Scientist: The surface our binder covers belongs to the pentacotripeptide-repeat region of a PRORP domain-containing protein from Asparagus officinalis. It is mostly helical, with a greasy floor and some basic residues around it. The target's sequence comes first, then the 77-residue minibinder we start from.

Target: MAELSRDLDELNLKPDACTYNILIRSAKSIDCALNLFDEMLERGIEPSIVTFGTLISALCNNSKLDEAFKLKEEMPRLYNIEPNAFVYAALIKALCKSGKLEEALSLRREISGLDSAVYSTLIRALFTDERV
Starting binder: MFIEEYLKFLSKRKRERLEKFLDELKEEDEDLYRRIVALLIIAGNNKKALMRIFSAAAKKDRKNADVYEKVYRIIFG

This is the structural model for those sequences.
Amino acid sequence: MAELSRDLDELNLKPDACTYNILIRSAKSIDCALNLFDEMLERGIEPSIVTFGTLISALCNNSKLDEAFKLKEEMPRLYNIEPNAFVYAALIKALCKSGKLEEALSLRREISGLDSAVYSTLIRALFTDERV
Amino acid sequence: MFIEEYLKFLSKRKRERLEKFLDELKEEDEDLYRRIVALLIIAGNNKKALMRIFSAAAKKDRKNADVYEKVYRIIFG
């Protein structure tokens, strides 16, 4: 934590949320991505919906489904950010891949406002191949 | 199975055909089976969503286009 913060300062990096979103997406491992998220919070930089979408997708791709659901639940409670269709699609895809069909169906029922834009987002998320 | 709860607009015959096809697919290609199941769950009981999703799947995953088209034909044919 402190070492990573000092390294960024030594490189004269002046990061904002966009900077952290790029770093998190480019991380070589899920542990690195999570450390960058912790660093973002320690520096007082507010996460965005893009931050959470990136992290949740990475957690799902690394078989850390419990942590992905914990983060999804924390989004509105701790950060005042509602999960979007991309977040739901990533979680549903991961649940199906793990064979947890009843949980995927239950989560699908939480999605409201099923218009053309929501379906377009869900389709895009289902075919996004991100590997952190 | 979940298809009855899930795709309520399908006739019994179509549900049975789809279940048989999916059971066979699971034995042949479990990863593709799970992808198909995810597409069905996301679309829900919505015909327009099913048409859009399986059409997009066939375009984006061309090596498996025949499988997406087969599912489409069972549902809508």

How does the starting binder sit there?

Colleague: Mostly through helices 3 and 4. The binder's Ile42 packs on the target's Ile92, Leu122 and Leu126, while its Ile41 lies against Ala104, Leu105 and Arg108. Near the rim, the binder's Glu5 forms a salt bridge with the target's Arg109, and its Arg34 bonds to the backbone of Lys97. All of this is modelled: the structures are computed, and each effect on binding is a computed interface score, not a laboratory result. Whether any of these designs really binds is unknown.

Scientist: Take I53L, on helix 4. If that candidate were made, would it lose grip on the target?

Colleague: No, its predicted grip tightens, so it becomes the best design so far. Ile53 packs on the target's Ile123 alone; Leu53 reaches Tyr119, Leu122 and Ile123. The two side chains are equally greasy, so the difference is probably one of shape.

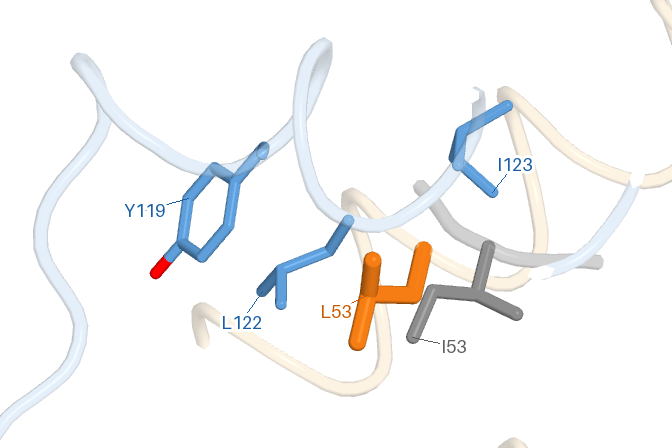
I53L, with the old side chain in gray, the new one in orange and the target's Tyr119, Leu122 and Ile123 in blue. These views use one predicted model apiece and draw its polar contacts as dashes; a bond that most other predictions lack is treated as absent in the text.

Scientist: Could K48E, also on helix 4, give the binder a tighter hold?

Colleague: No, the predicted hold stays similar, and the mutation is not kept. Lys48 only grazes the target's Tyr119, and Glu48 packs on it a little more. Tyr119 carries no charge, which may be why reversing the charge here matters little.

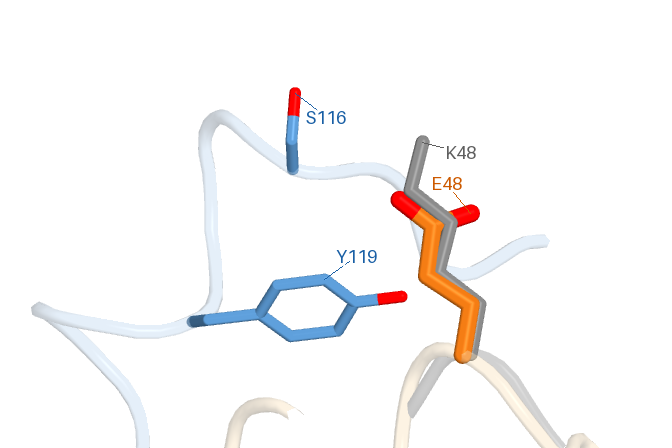
K48E beside the target's Ser116 and Tyr119.

Scientist: Next is a group: V37M/I42L on helix 3 with A57G/K60M on helix 4. Which direction does binding move?

Colleague: Upward in the predictions, and by a large step; all four are carried forward. Val37 has only slight contact with the target's Cys96 and Leu101, whereas Met37 packs firmly on Leu101. Leu42 keeps Ala89, Leu122 and Leu126 but gives up Ile92. Met60 still covers Phe127, which Gly57 hardly meets. Longer, greasy Met37 plausibly helps, but the four arrive together, so none can claim the gain.

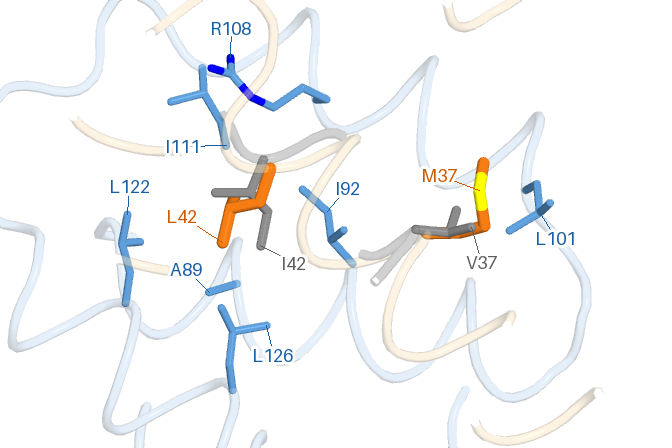
V37M and I42L, with the target's Ala89, Ile92, Leu101, Arg108, Ile111, Leu122 and Leu126.

Scientist: Now M37I/I41Q on helix 3 and R52Y/L53R on helix 4. Does binding rise?

Colleague: No, it is predicted to fall a long way, so the best design so far stands. Before the change, Met37 packs on the target's Leu101, Ile41 on Ala104, Leu105 and Arg108, Arg52 on Tyr119 and Ile123, and Leu53 on Leu126. Afterwards the model finds no placement it trusts, so there are no new contacts to read. Polar Gln41 and charged Arg53 in greasy spots are likely suspects, though neither is tested alone.

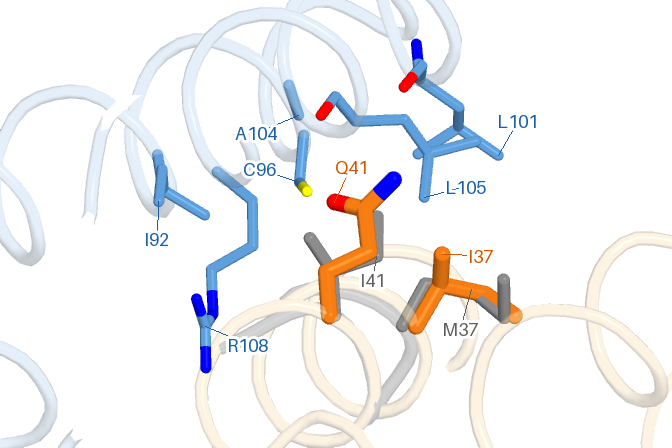
M37I and I41Q laid onto the earlier design's pose, near the target's Ile92, Cys96, Leu101, Ala104, Leu105 and Arg108.

Scientist: A38K is a single mutation on helix 3. Would that candidate lose grip?

Colleague: Yes, its grip is expected to loosen severely, and Ala38 stays. That small residue packs on the target's Cys96. With Lys38, the predicted complex is no longer reliable. A long, charged side chain probably doesn't suit a place filled by a methyl group.

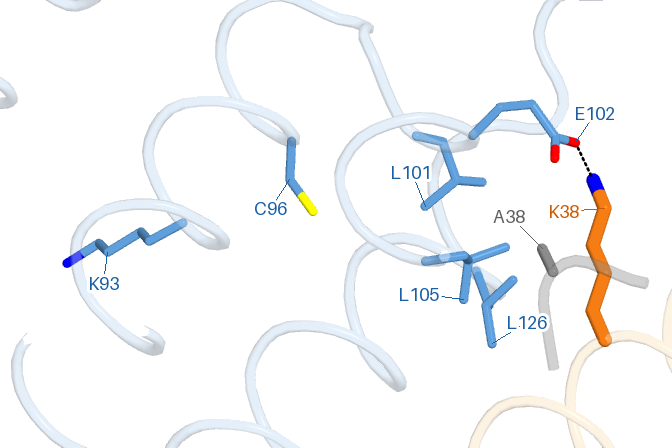
A38K, with the target's Lys93, Cys96, Leu101, Glu102, Leu105 and Leu126.

Scientist: Could F2Y/L42M/L53Y/M60Q give a tighter hold?

Colleague: No, a much looser one is predicted, and the group is dropped. Oddly, several contacts grow: Tyr2 adds the target's Leu101 and Glu102 to Leu105, Met42 adds Ile92, and Tyr53 touches Leu122, Ile123 and Leu126. Gln60 remains on Phe127. Against that, Ala49 loses its backbone hydrogen bond to Tyr119, and Arg52 loses Ile123. Those losses may contribute, but the contacts don't clearly explain so large a drop.

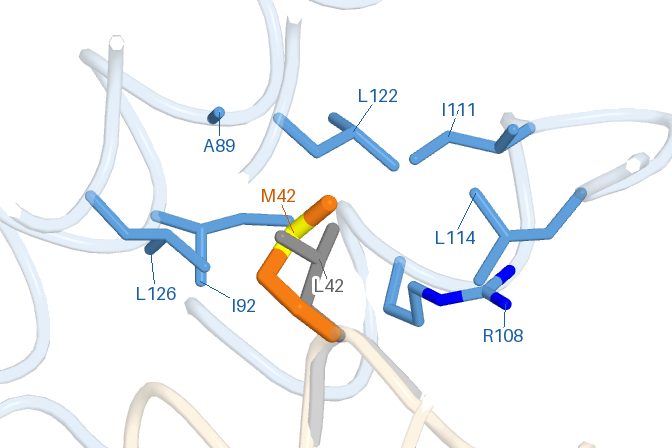
L42M among the target's Ala89, Ile92, Arg108, Ile111, Leu114, Leu122 and Leu126.

Scientist: Which direction does binding move with L39I, on helix 3?

Colleague: Upward, by prediction, and Ile39 is kept. Leu39 packs on the target's Leu126 and Phe127, and Ile39 holds only Phe127. Meanwhile, the binder's Leu53 gains Ile123 and its Ala56 gains Phe127. Perhaps the branched side chain lets its neighbors settle better.

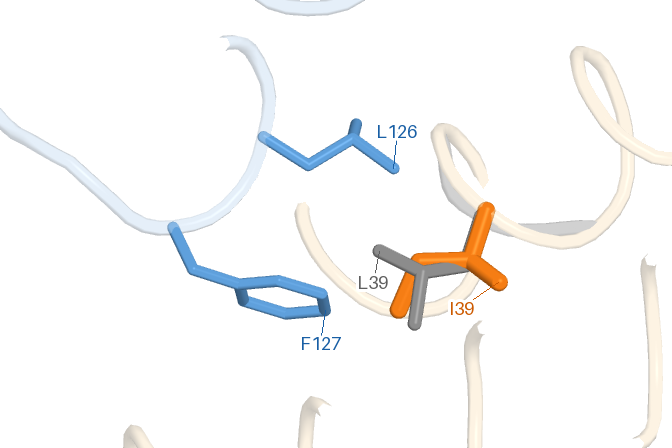
L39I near the target's Leu126 and Phe127.

Scientist: Does binding rise after F2I, on helix 1?

Colleague: No, the prediction stays flat, so Phe2 remains. Phe2 packs on the target's Leu105; Ile2 touches both Leu101 and Leu105. Both are greasy, which probably makes them interchangeable here.

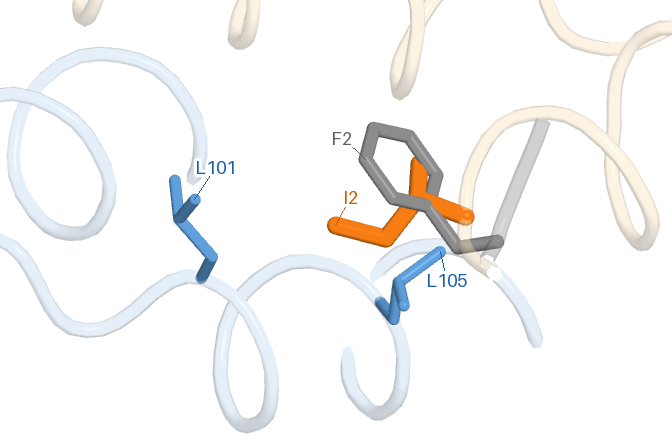
F2I facing the target's Leu101 and Leu105.

Scientist: Consider R34Q on helix 3, N46Q in the loop and L53T on helix 4. Would this candidate lose grip?

Colleague: Yes, very badly, according to the model, and nothing is carried forward. Arg34 packs on the target's Cys96, Lys97 and Gly99, and its side chain bonds to the backbone of Lys97. Asn46 similarly bonds to the backbone of Leu114, while Leu53 covers Ile123 and Leu126. The changed binder has no dependable pose. Less greasy cover from Thr53 may be part of it, but the three changes can't be separated.

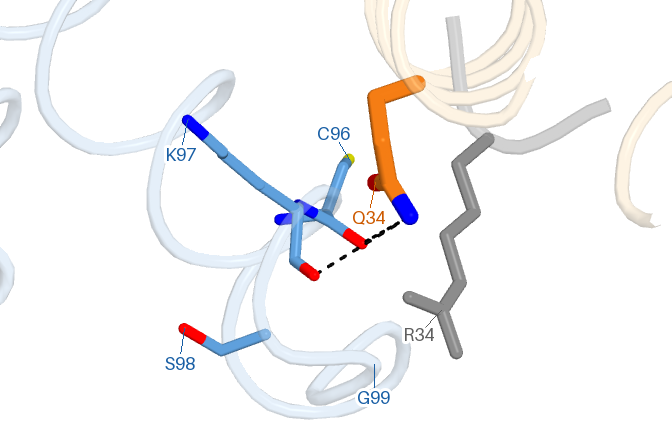
R34Q, with the target's Cys96, Lys97, Ser98 and Gly99.

Scientist: Could E16R/D23E on helix 2, with N45G in the loop, tighten the hold?

Colleague: No, the predicted hold is about the same, and the three are left out. None of these positions steadily touches the target, before or after. Asn46 does lose its bond to Leu114 and Leu53 its packing on Ile123, yet the overall prediction barely moves. Distance from the surface likely explains the tolerance.

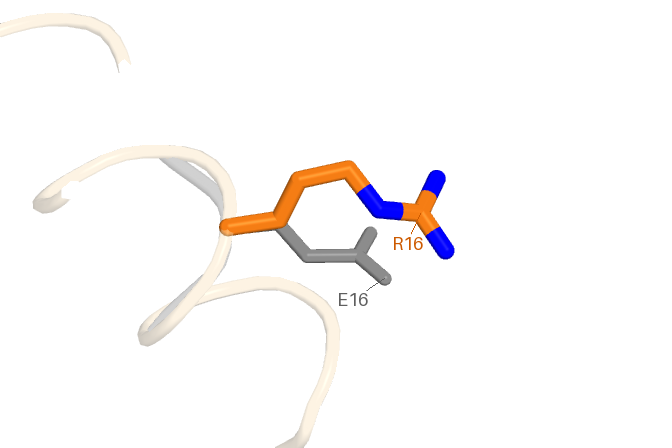
E16R, with no target residue close enough to be drawn.

Scientist: Which direction does binding move with R52Q, on helix 4?

Colleague: Downward, in the computed ranking, so Arg52 stays. Arg52 packs on the target's Tyr119 and Ile123, but Gln52 keeps only Tyr119. Leu53 gains Leu122, evidently without making up the difference. The shorter side chain probably covers too little.

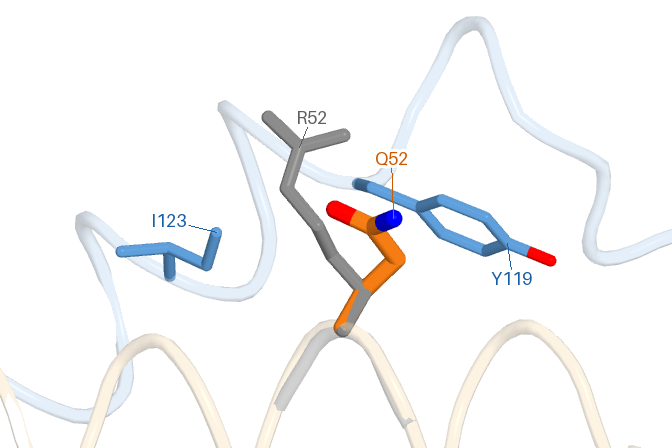
R52Q beside the target's Tyr119 and Ile123.

Scientist: Then Y6V on helix 1, L42I on helix 3, N46D in the loop and R52K on helix 4. Does binding rise?

Colleague: No, it is predicted to stay flat, and the best design so far is unchanged. Val6 nearly loses the target's Leu105, which Tyr6 packs on. Ile42 adds Ile92 to the contacts Leu42 has. Asp46 swaps the bond to Leu114's backbone for one to Tyr119, and Lys52, like Gln52, loses Ile123. Gains and losses may cancel, but the group hides each one's share.

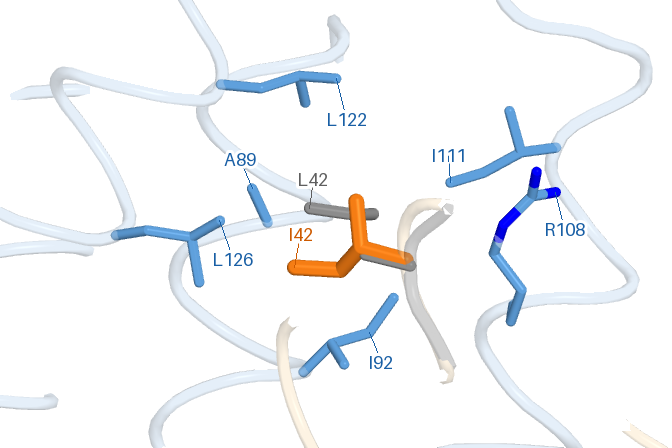
L42I, with the target's Ala89, Ile92, Arg108, Ile111, Leu122 and Leu126.

Scientist: R34M/I39L/L42P all fall on helix 3. Would that candidate lose grip?

Colleague: Yes, drastically, by prediction, and it is rejected. At stake are Arg34's contacts with the target's Cys96, Lys97 and Gly99, Ile39's with Phe127, and Leu42's with Ala89, Leu122 and Leu126. No trustworthy arrangement replaces them. Proline tends to disrupt helices, so Pro42 is a reasonable suspect, though not an isolated one.

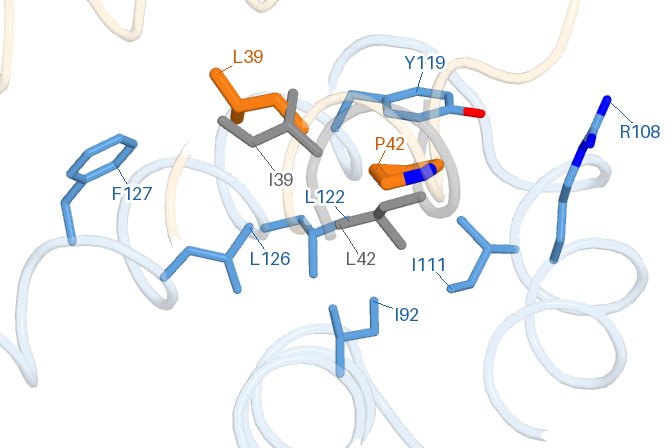
I39L and L42P, with the target's Ile92, Arg108, Ile111, Tyr119, Leu122, Leu126 and Phe127.

Scientist: Could D23E alone, on helix 2, give a tighter hold?

Colleague: No, a similar hold is predicted, and Asp23 stays. Neither side chain steadily meets the target, and both carry the same charge. A few contacts shift at Leu42, Arg52 and Leu53, with no net effect.

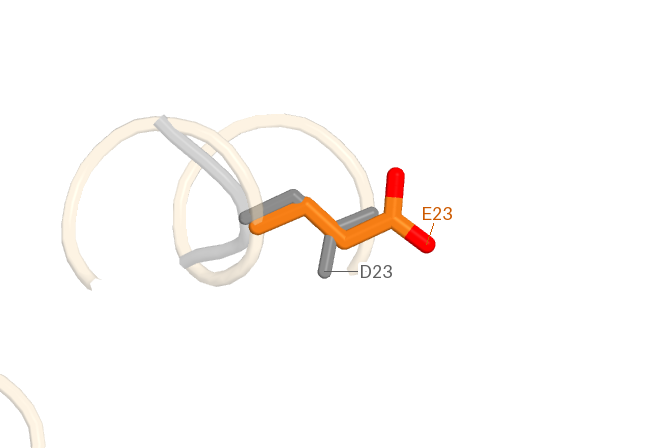
D23E, with no target residue close enough to be drawn.

Scientist: Which direction does binding move with F2M on helix 1 and Y33S/L42M/A43D on helix 3?

Colleague: Sharply downward in the predictions, so all four are discarded. Phe2 packs on the target's Leu105, Tyr33 on Leu101, and Leu42 on Ala89, Leu122 and Leu126; Ala43 only skims Arg108 and Leu114. The new interface can't be modelled with confidence. Small, polar Ser33 probably covers Leu101 poorly, but the blame can't be assigned.

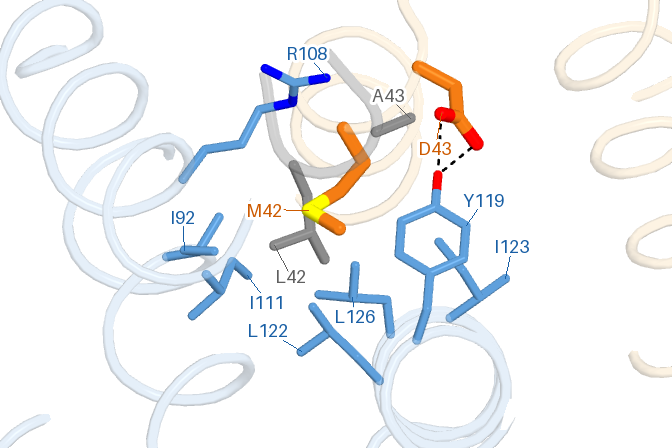
L42M and A43D, with the target's Ile92, Arg108, Ile111, Tyr119, Leu122, Ile123 and Leu126.

Scientist: L42Y on helix 3 comes with L53S/A56L on helix 4. Does binding rise?

Colleague: No, a steep fall is predicted, and the group goes no further. Tyr42 gains the target's Ile92 but loses Leu126. Ser53 also drops Leu126, and Leu56 drops Phe127. Hydrogen bonds from Asn46 to Leu114 and from Ala49 to Tyr119 vanish too. Bulky Tyr42 and small Ser53 may both fit poorly, but they aren't separated.

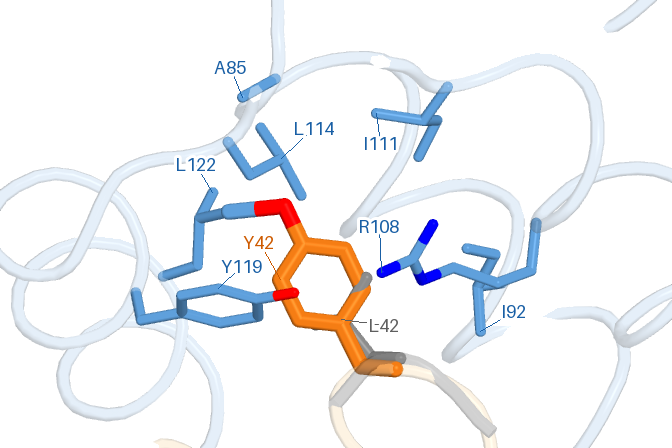
L42Y near the target's Ala85, Ile92, Arg108, Ile111, Leu114, Tyr119 and Leu122.

Scientist: What about F2I/Y6A on helix 1 with I36V on helix 3? Would this candidate lose grip?

Colleague: No, its predicted grip tightens, and all three are kept. Ile2 packs on the target's Leu101 and Glu102 instead of Leu105. Ala6 gives up Tyr6's contact with Leu105, but Glu5 now packs there. Position 36 has no steady contact either way. Since F2I alone is flat, the gain seems to need its company; which partner matters is unresolved.

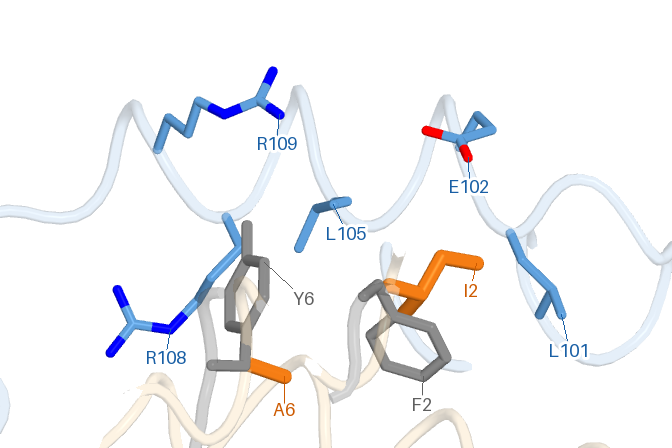
F2I and Y6A, with the target's Leu101, Glu102, Leu105, Arg108 and Arg109.

Scientist: So which design comes out on top?

Colleague: This one, the best overall, with a large predicted improvement over the start and a confidently modelled interface.

Final binder: MIIEEALKFLSKRKRERLEKFLDELKEEDEDLYRRVMAILILAGNNKKALMRLFSAGAKMDRKNADVYEKVYRIIFG

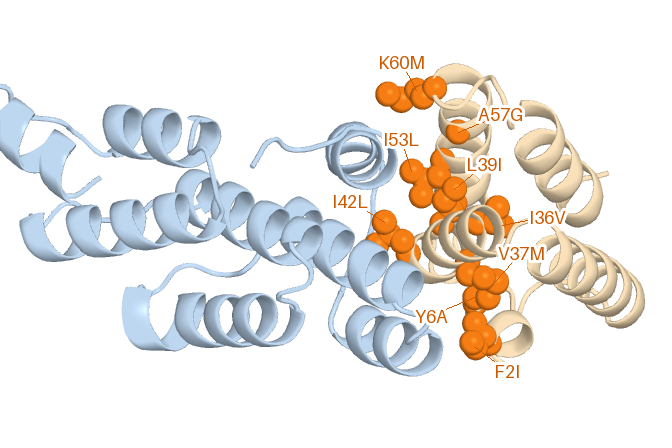
The whole final complex, target in pale blue and binder in pale orange, with side chains that differ from the start as orange spheres.

Scientist: What does this target want from a binder?

Colleague: The predictions favor a greasy core on helices 3 and 4. Leu53 and Ile39 have the clearest support, since each improves the prediction alone. Leu42 and Met37 belong to the group with the large gain, so their own shares are uncertain; Ile42 also appears in a group that holds level. Keep Ala38 small, because Lys38 fails by itself.

Around that core, Arg52 is worth keeping: Gln52 alone is worse, though Lys52 is tolerated within a group. Arg34 and Asn46 make polar contacts with the target's backbone, and groups replacing Arg34 do badly. Glu5 keeps its salt bridge with the target's Arg109 throughout the best designs, but no mutation tests it.

Avoid polar or charged replacements at 41 and 53, and proline at 42, with the caution that those come only from failed groups. Positions 23 and 48 look permissive, so changes there promise little.